# Side-chain replacements in a minibinder against a DUF465 protein

The target was a DUF465 domain-containing protein from Alphaproteobacteria, and the sequence used may be just one domain of it. The site was a helical stretch and the loop that follows it.

Target sequence: MPHDSPAAPTRAPRPDDGAFQALHAEREALERDLALAKARQNFSTEPGEAERARADEASMLMSLDRLLTRIRAAEYQRRPGAKRW

Starting minibinder, 65 residues: SARERRRRALEERLIPLYEEAKRTGDIDVIWAGIEVFPQLPPSDSPEMKQMHKDLVRLLREQLAQ

The predicted pose of the binder on its target:
């Protein structure tokens, strides 16, 4: 994120804005992949394909859970007065 | 019903995307077609299942290049 002043002063960019935005980009991409895996389950013509799609979905849900934990931690650290270790 | 109208609209959008994807192999068109399917209810239609299968195969072929 550039630190140059904007044309009209408002809230200054924070140093961690890019990292936080990247976490949410990861979440959005993972949610898209989950929807696609679900579509594979719903429209598959072969039982093996549907089973692989279910396994992919299960794996993605685990990854999403870990990612949401990272996002919650980042949100907590970004709130005013947040504690730091 | 509004749900049926939305489903028909999505299917009507899908068909030209599918035909263009087959004709051109354009990866953006292939993705556009694939991304219709999460918006559709589950279907036993052999035609819908075949279109999904074909688009996924085309995507794999383009990504392998």

On the target, the site ran from R32 to F43 along the helix and continued into S44 and T45. The binder faced it with helix 2, helix 3 and the loop between them. All structures were computed, and every change in binding reflects how a prediction rated the interface, with nothing measured. Each trial was compared with the parent sequence, meaning the best design up to that point.

## Trial 1: P16G and P38A

P16G with P38A yielded a binder predicted to grip the target less firmly than the parent sequence. Binder P16, in helix 1, had no consistent contact with the target, while P38, in helix 2, rested against target A35, L36 and A39. The variant could not be placed reliably, and the loss could not be assigned to either replacement. The pair was dropped.

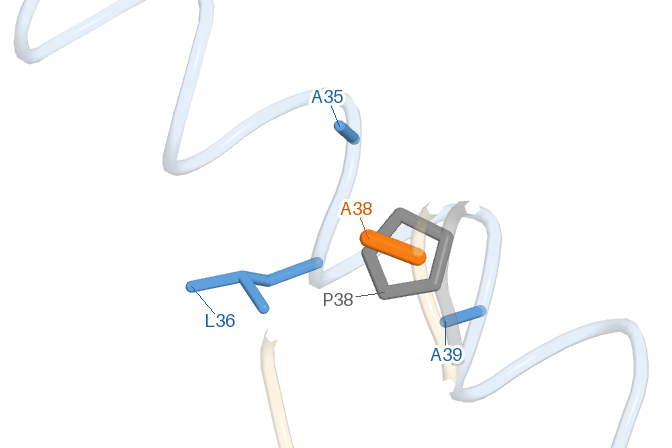
P38A overlaid on the parent's pose, with the old side chain in gray, the new one in orange and target A35, L36 and A39 in blue. Dashes in these pictures mark polar contacts in a single prediction; the text follows the consensus of the predictions, so the two can differ.

## Trial 2: F37G

F37G against the parent sequence gave a large predicted advantage to the parent. Binder F37, in helix 2, had leaned on target F43, and with glycine no convincing complex emerged. Removing the side chain probably left a hole beside the target ring, and glycine may also have loosened the helix.

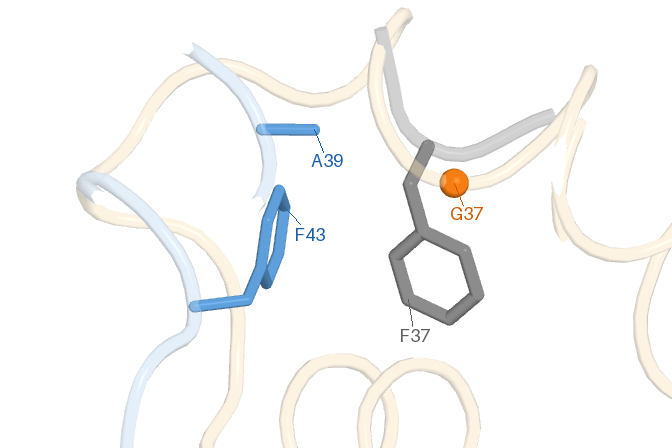
F37G overlaid on the parent's pose, beside target A39 and F43.

## Trial 3: P38W and K49H

P38W and K49H together were expected to lower affinity sharply. Binder P38 had sat against target A35, L36 and A39, and binder K49, in helix 3, against target F43 and T45. The variant's position on the target was uncertain. Tryptophan may have been too bulky so near the target helix, or histidine too short to stand in for lysine.

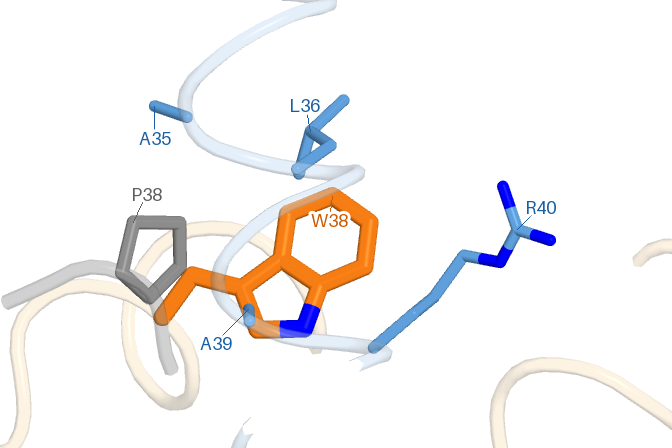
P38W superimposed on the parent's pose, with target A35, L36, A39 and R40.

## Trial 4: P41K

P41K produced a binder with a far weaker modelled grip than the parent sequence. Binder P41, in the loop, had only grazed target F43, yet the lysine variant had no dependable binding mode. So light a contact did not explain the loss. Proline restricts the backbone, and it may have held the neighbouring loop residues in position against the target.

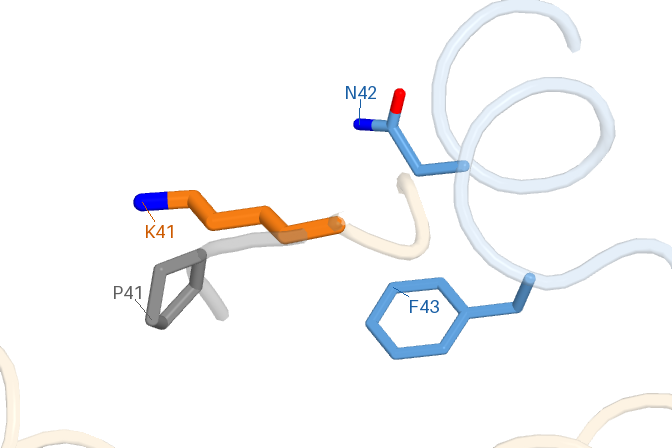
P41K laid over the parent's pose, near target N42 and F43.

## Trial 5: E35S

Between E35S and the parent sequence, predicted binding favored the parent. Binder E35, in helix 2, had formed a salt bridge with target R32, and the serine variant could not be positioned with confidence. Losing the charge pair with nothing to compensate was one plausible cause, and serine's modest helix propensity was another.

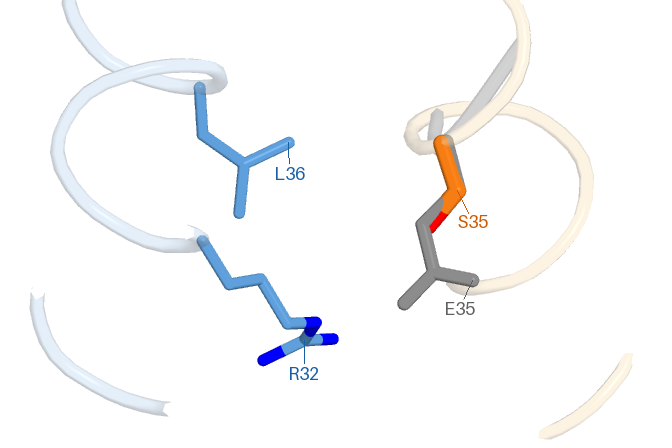
E35S overlaid on the parent's pose, with target R32 and L36.

## Trial 6: L40A and P41A

L40A and P41A in the binder's loop were expected to reduce affinity greatly. Binder L40 had pressed against target F43, which binder P41 only brushed. With both alanines, the bound arrangement was unresolved. The pair probably cost hydrophobic coverage of the ring, loop rigidity or both.

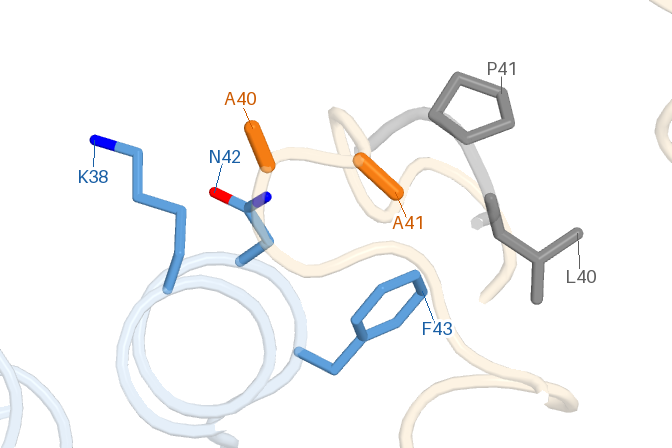
L40A and P41A superimposed on the parent's pose, with target K38, N42 and F43.

## Trial 7: K49E

K49E gave a binder predicted to hold the target far less firmly, so the starting design remained the parent sequence. Binder K49 had lain along target F43 and T45, and no trustworthy placement was found with glutamate. Lysine's long hydrocarbon stem and positive tip can both suit an aromatic ring, whereas a shorter, negative side chain probably made a poor neighbour.

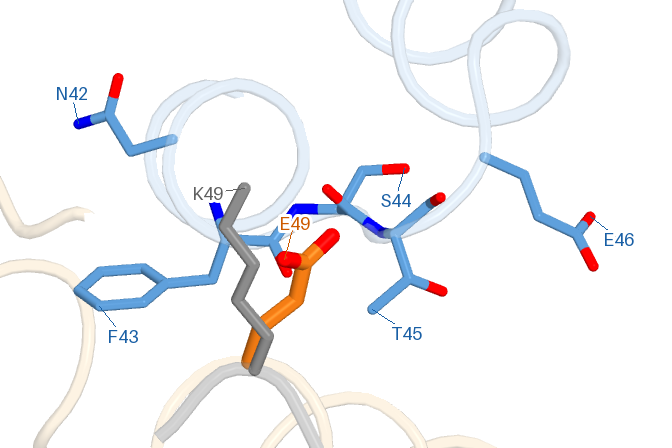
K49E laid over the parent's pose, with target N42, F43, S44, T45 and E46.

## Trial 8: F37M

F37M against the parent sequence gave a large predicted advantage to the variant. Methionine sat against target F43 as phenylalanine had, but the contacts around it shifted. Binder I34 now met target L36, and the backbone of binder L40 formed a hydrogen bond to target N42. Binder P38 gained contact with target K38 while leaving target L36 and A39.

A flexible hydrophobic chain may have let the binder settle more comfortably than a rigid ring did, while still filling the space that glycine left empty. F37M was carried forward.

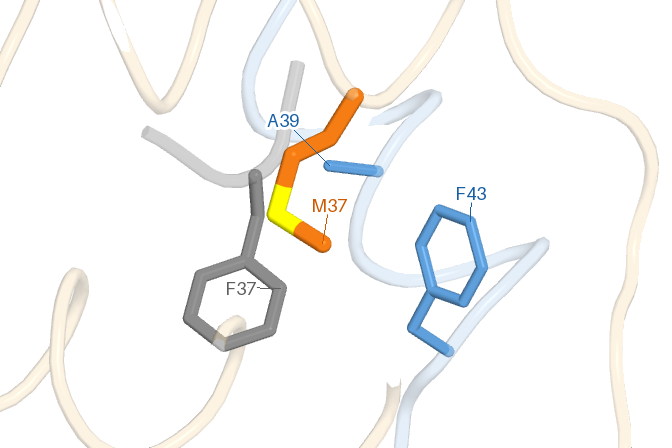
F37M beside target A39 and F43.

## Trial 9: M48F and V56F

M48F and V56F, both in binder helix 3, were expected to cut affinity steeply. Binder M48 had nestled against target F43, and binder V56 had just reached target L36. The variant lacked a reliable bound position. The added rings may have crowded this face of the helix, though neither replacement could be blamed individually.

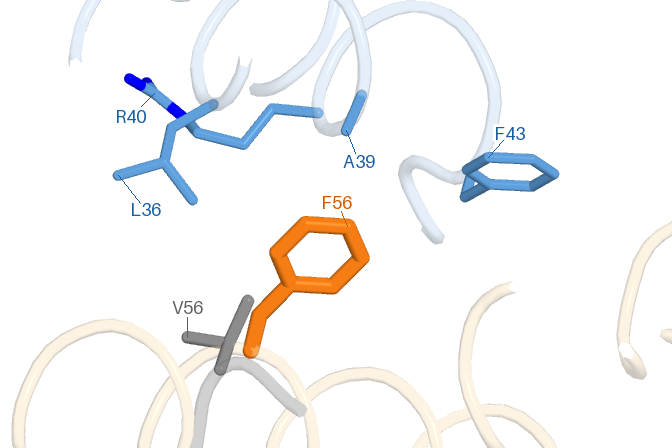
V56F with target L36, A39, R40 and F43.

## Trial 10: D28E and W31D

D28E with W31D yielded a binder with a much looser predicted grip than the parent sequence. In binder helix 2, D28 had only skimmed target R32, whereas W31 had covered target R32 and L36. The variant's placement was doubtful. Exchanging a broad ring for a small acid was the more drastic change, but this trial alone could not separate the two.

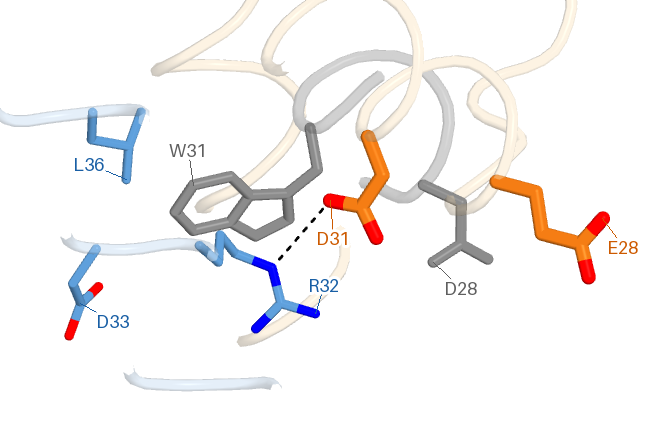
W31D and D28E with target R32, D33 and L36.

## Trial 11: E35N and H52F

When E35N with H52F was set against the parent sequence, predicted binding favored the variant. Binder position 35 gave up its salt bridge to target R32, and the asparagine made only glancing contact with target A35. Binder F52, in helix 3, lay against target A39, R40 and F43, just as histidine had.

Phenylalanine plausibly suited that patch of methyl group, arginine stem and aromatic ring better than polar histidine, perhaps enough to outweigh the lost charge pair. Neither replacement was tested alone, so the credit stayed with the pair, and both were carried forward.

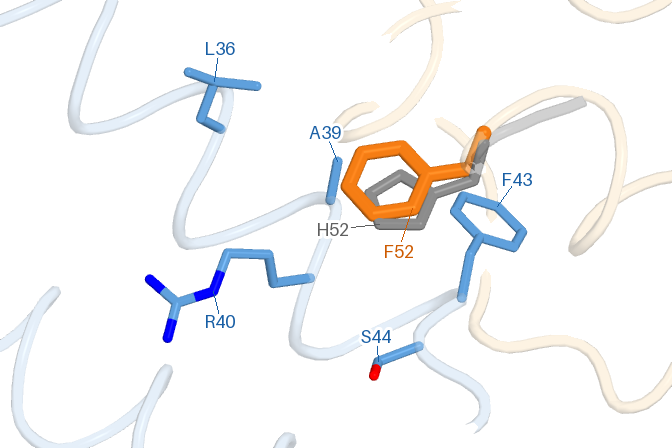
H52F with target L36, A39, R40, F43 and S44.

## Trial 12: W31D

W31D by itself was expected to lower affinity severely. Binder W31 had spread across target R32 and L36, and aspartate left no credible complex, so this replacement was damaging even without D28E. An acid near an arginine might look attractive, but the site seemed to need tryptophan's broad nonpolar surface more.

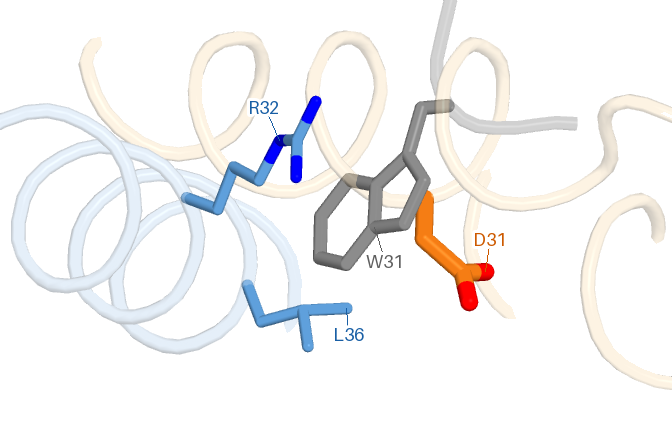
W31D overlaid on the parent's pose, with target R32 and L36.

## Trial 13: M48L

M48L made a binder predicted to grip about as firmly as the parent sequence. Leucine at binder position 48 kept methionine's contact with target F43, probably because the two are similar in size and hydrophobicity. With no clear gain, M48 stayed.

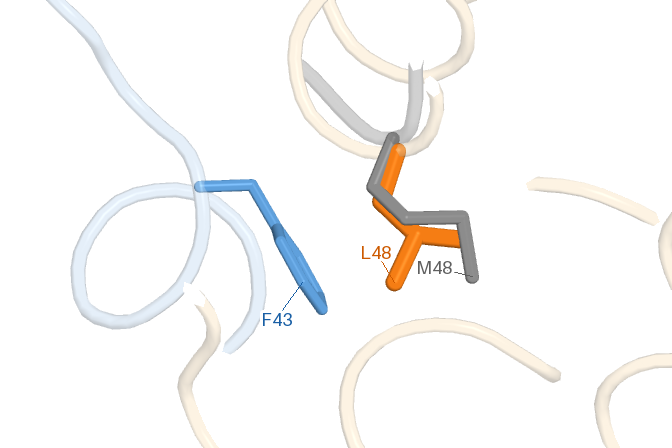
M48L next to target F43.

## Trial 14: M48R

M48R against the parent sequence left the parent far ahead in computed binding. Where binder M48 had rested on target F43, arginine gave no well-defined complex. Arginine can stack on aromatic rings, but here it probably forced a charge into the nonpolar cluster around that residue.

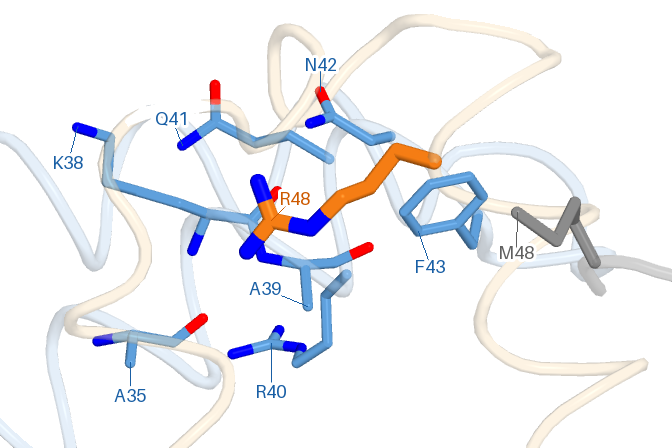
M48R superimposed on the parent's pose, with target A35 and K38 through F43.

## Trial 15: L59F

L59F in binder helix 3 was expected to weaken affinity greatly. Leucine had lightly brushed target L36, while phenylalanine lay against target R32. The contacts alone did not account for the loss, although the larger ring may have disturbed the packing nearby. L59 was retained.

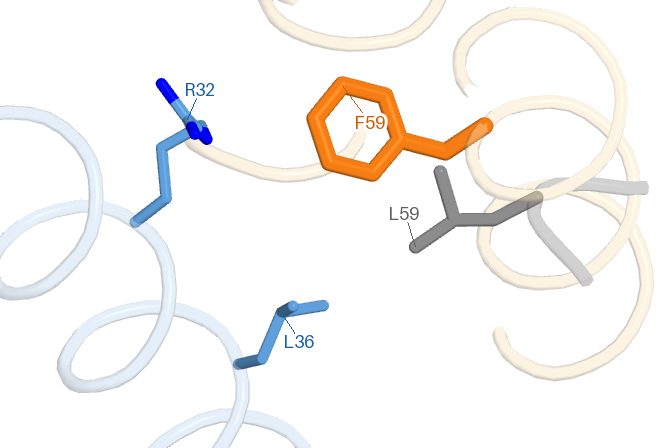
L59F with target R32 and L36.

## Trial 16: P38A

P38A alone yielded a binder predicted to grip more firmly than the parent sequence. Alanine kept proline's contacts with target A35 and K38. In addition, the backbone of binder M37 formed a hydrogen bond to target N42, and binder F52 reached target L36.

Removing proline's constraint may have let helix 2 settle against the target. The loss in trial 1 could therefore have come from P16G or from the different parent sequence. P38A was carried forward.

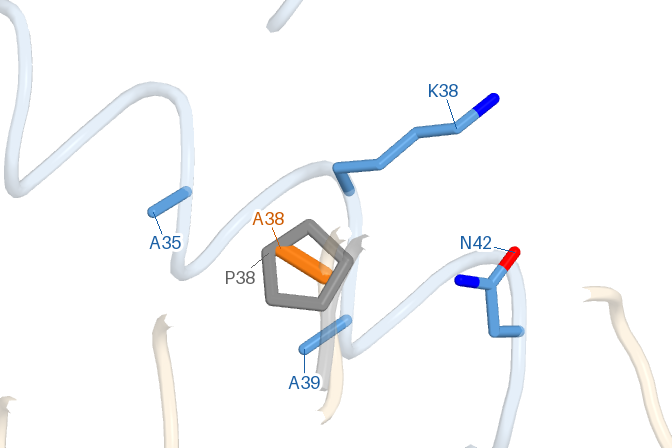
P38A with target A35, K38, A39 and N42.

## Trial 17: A38G and M48L

A38G with M48L against the parent sequence was roughly a tie in predicted binding. Binder A38 had sat against target A35 and K38, whereas glycine only skimmed those residues and target A39 and N42. Binder L48 kept the contact with target F43. Elsewhere, binder N35 settled onto target A35, and binder S43 lost its packing against target F43. These shifts may have cancelled out, and neither replacement was kept.

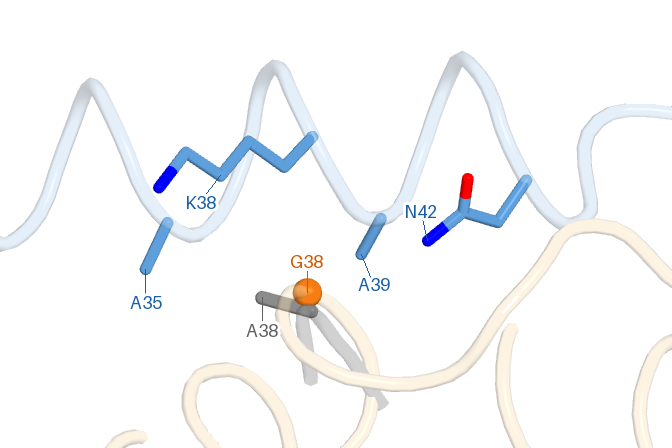
A38G with target A35, K38, A39 and N42.

## The overall best design

The best design came from trial 16 and carried E35N, F37M, P38A and H52F. Its predicted binding was far better than that of the starting design, and its interface was modelled with confidence.

Final sequence: SARERRRRALEERLIPLYEEAKRTGDIDVIWAGINVMAQLPPSDSPEMKQMFKDLVRLLREQLAQ

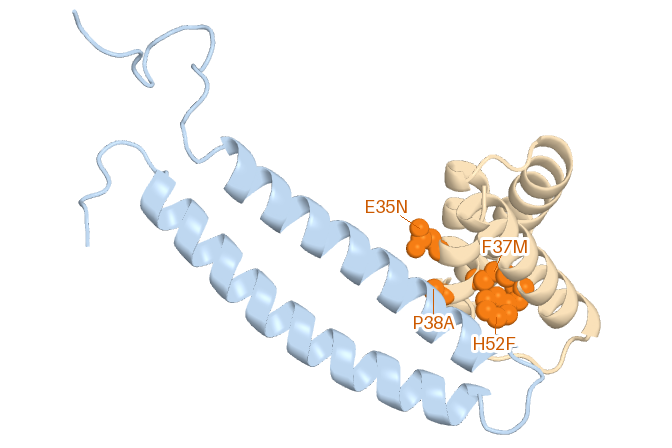
The whole final complex, with the target in pale blue, the binder in pale orange and the side chains that differ from the start as orange spheres.

## What this target wants from a binder

The predictions favored a largely nonpolar pocket around target F43, built from binder M37, L40, S43, M48, K49 and F52. At binder position 37, flexible methionine did much better than phenylalanine, and glycine much worse. Position 48 accepted methionine or leucine but not arginine, and position 49 strongly preferred lysine to glutamate. Phenylalanine at 52 was favored in combination with asparagine at 35.

Further along the target helix, the models favored hydrophobic cover, with binder W31 over target R32 and L36 and binder I34 against target L36. A small residue suited binder position 38: alanine improved on proline, and glycine was tolerated alongside M48L. Target N42 was engaged through the backbone of binder M37, L40 and S43, which may be why keeping proline at binder position 41 mattered.

The predictions argued against shrinking binder W31 to an acid, stripping down the loop, or adding aromatic bulk at binder position 59 or at 48 and 56 together. The salt bridge to target R32 was not essential, although serine alone was a poor exchange for binder E35.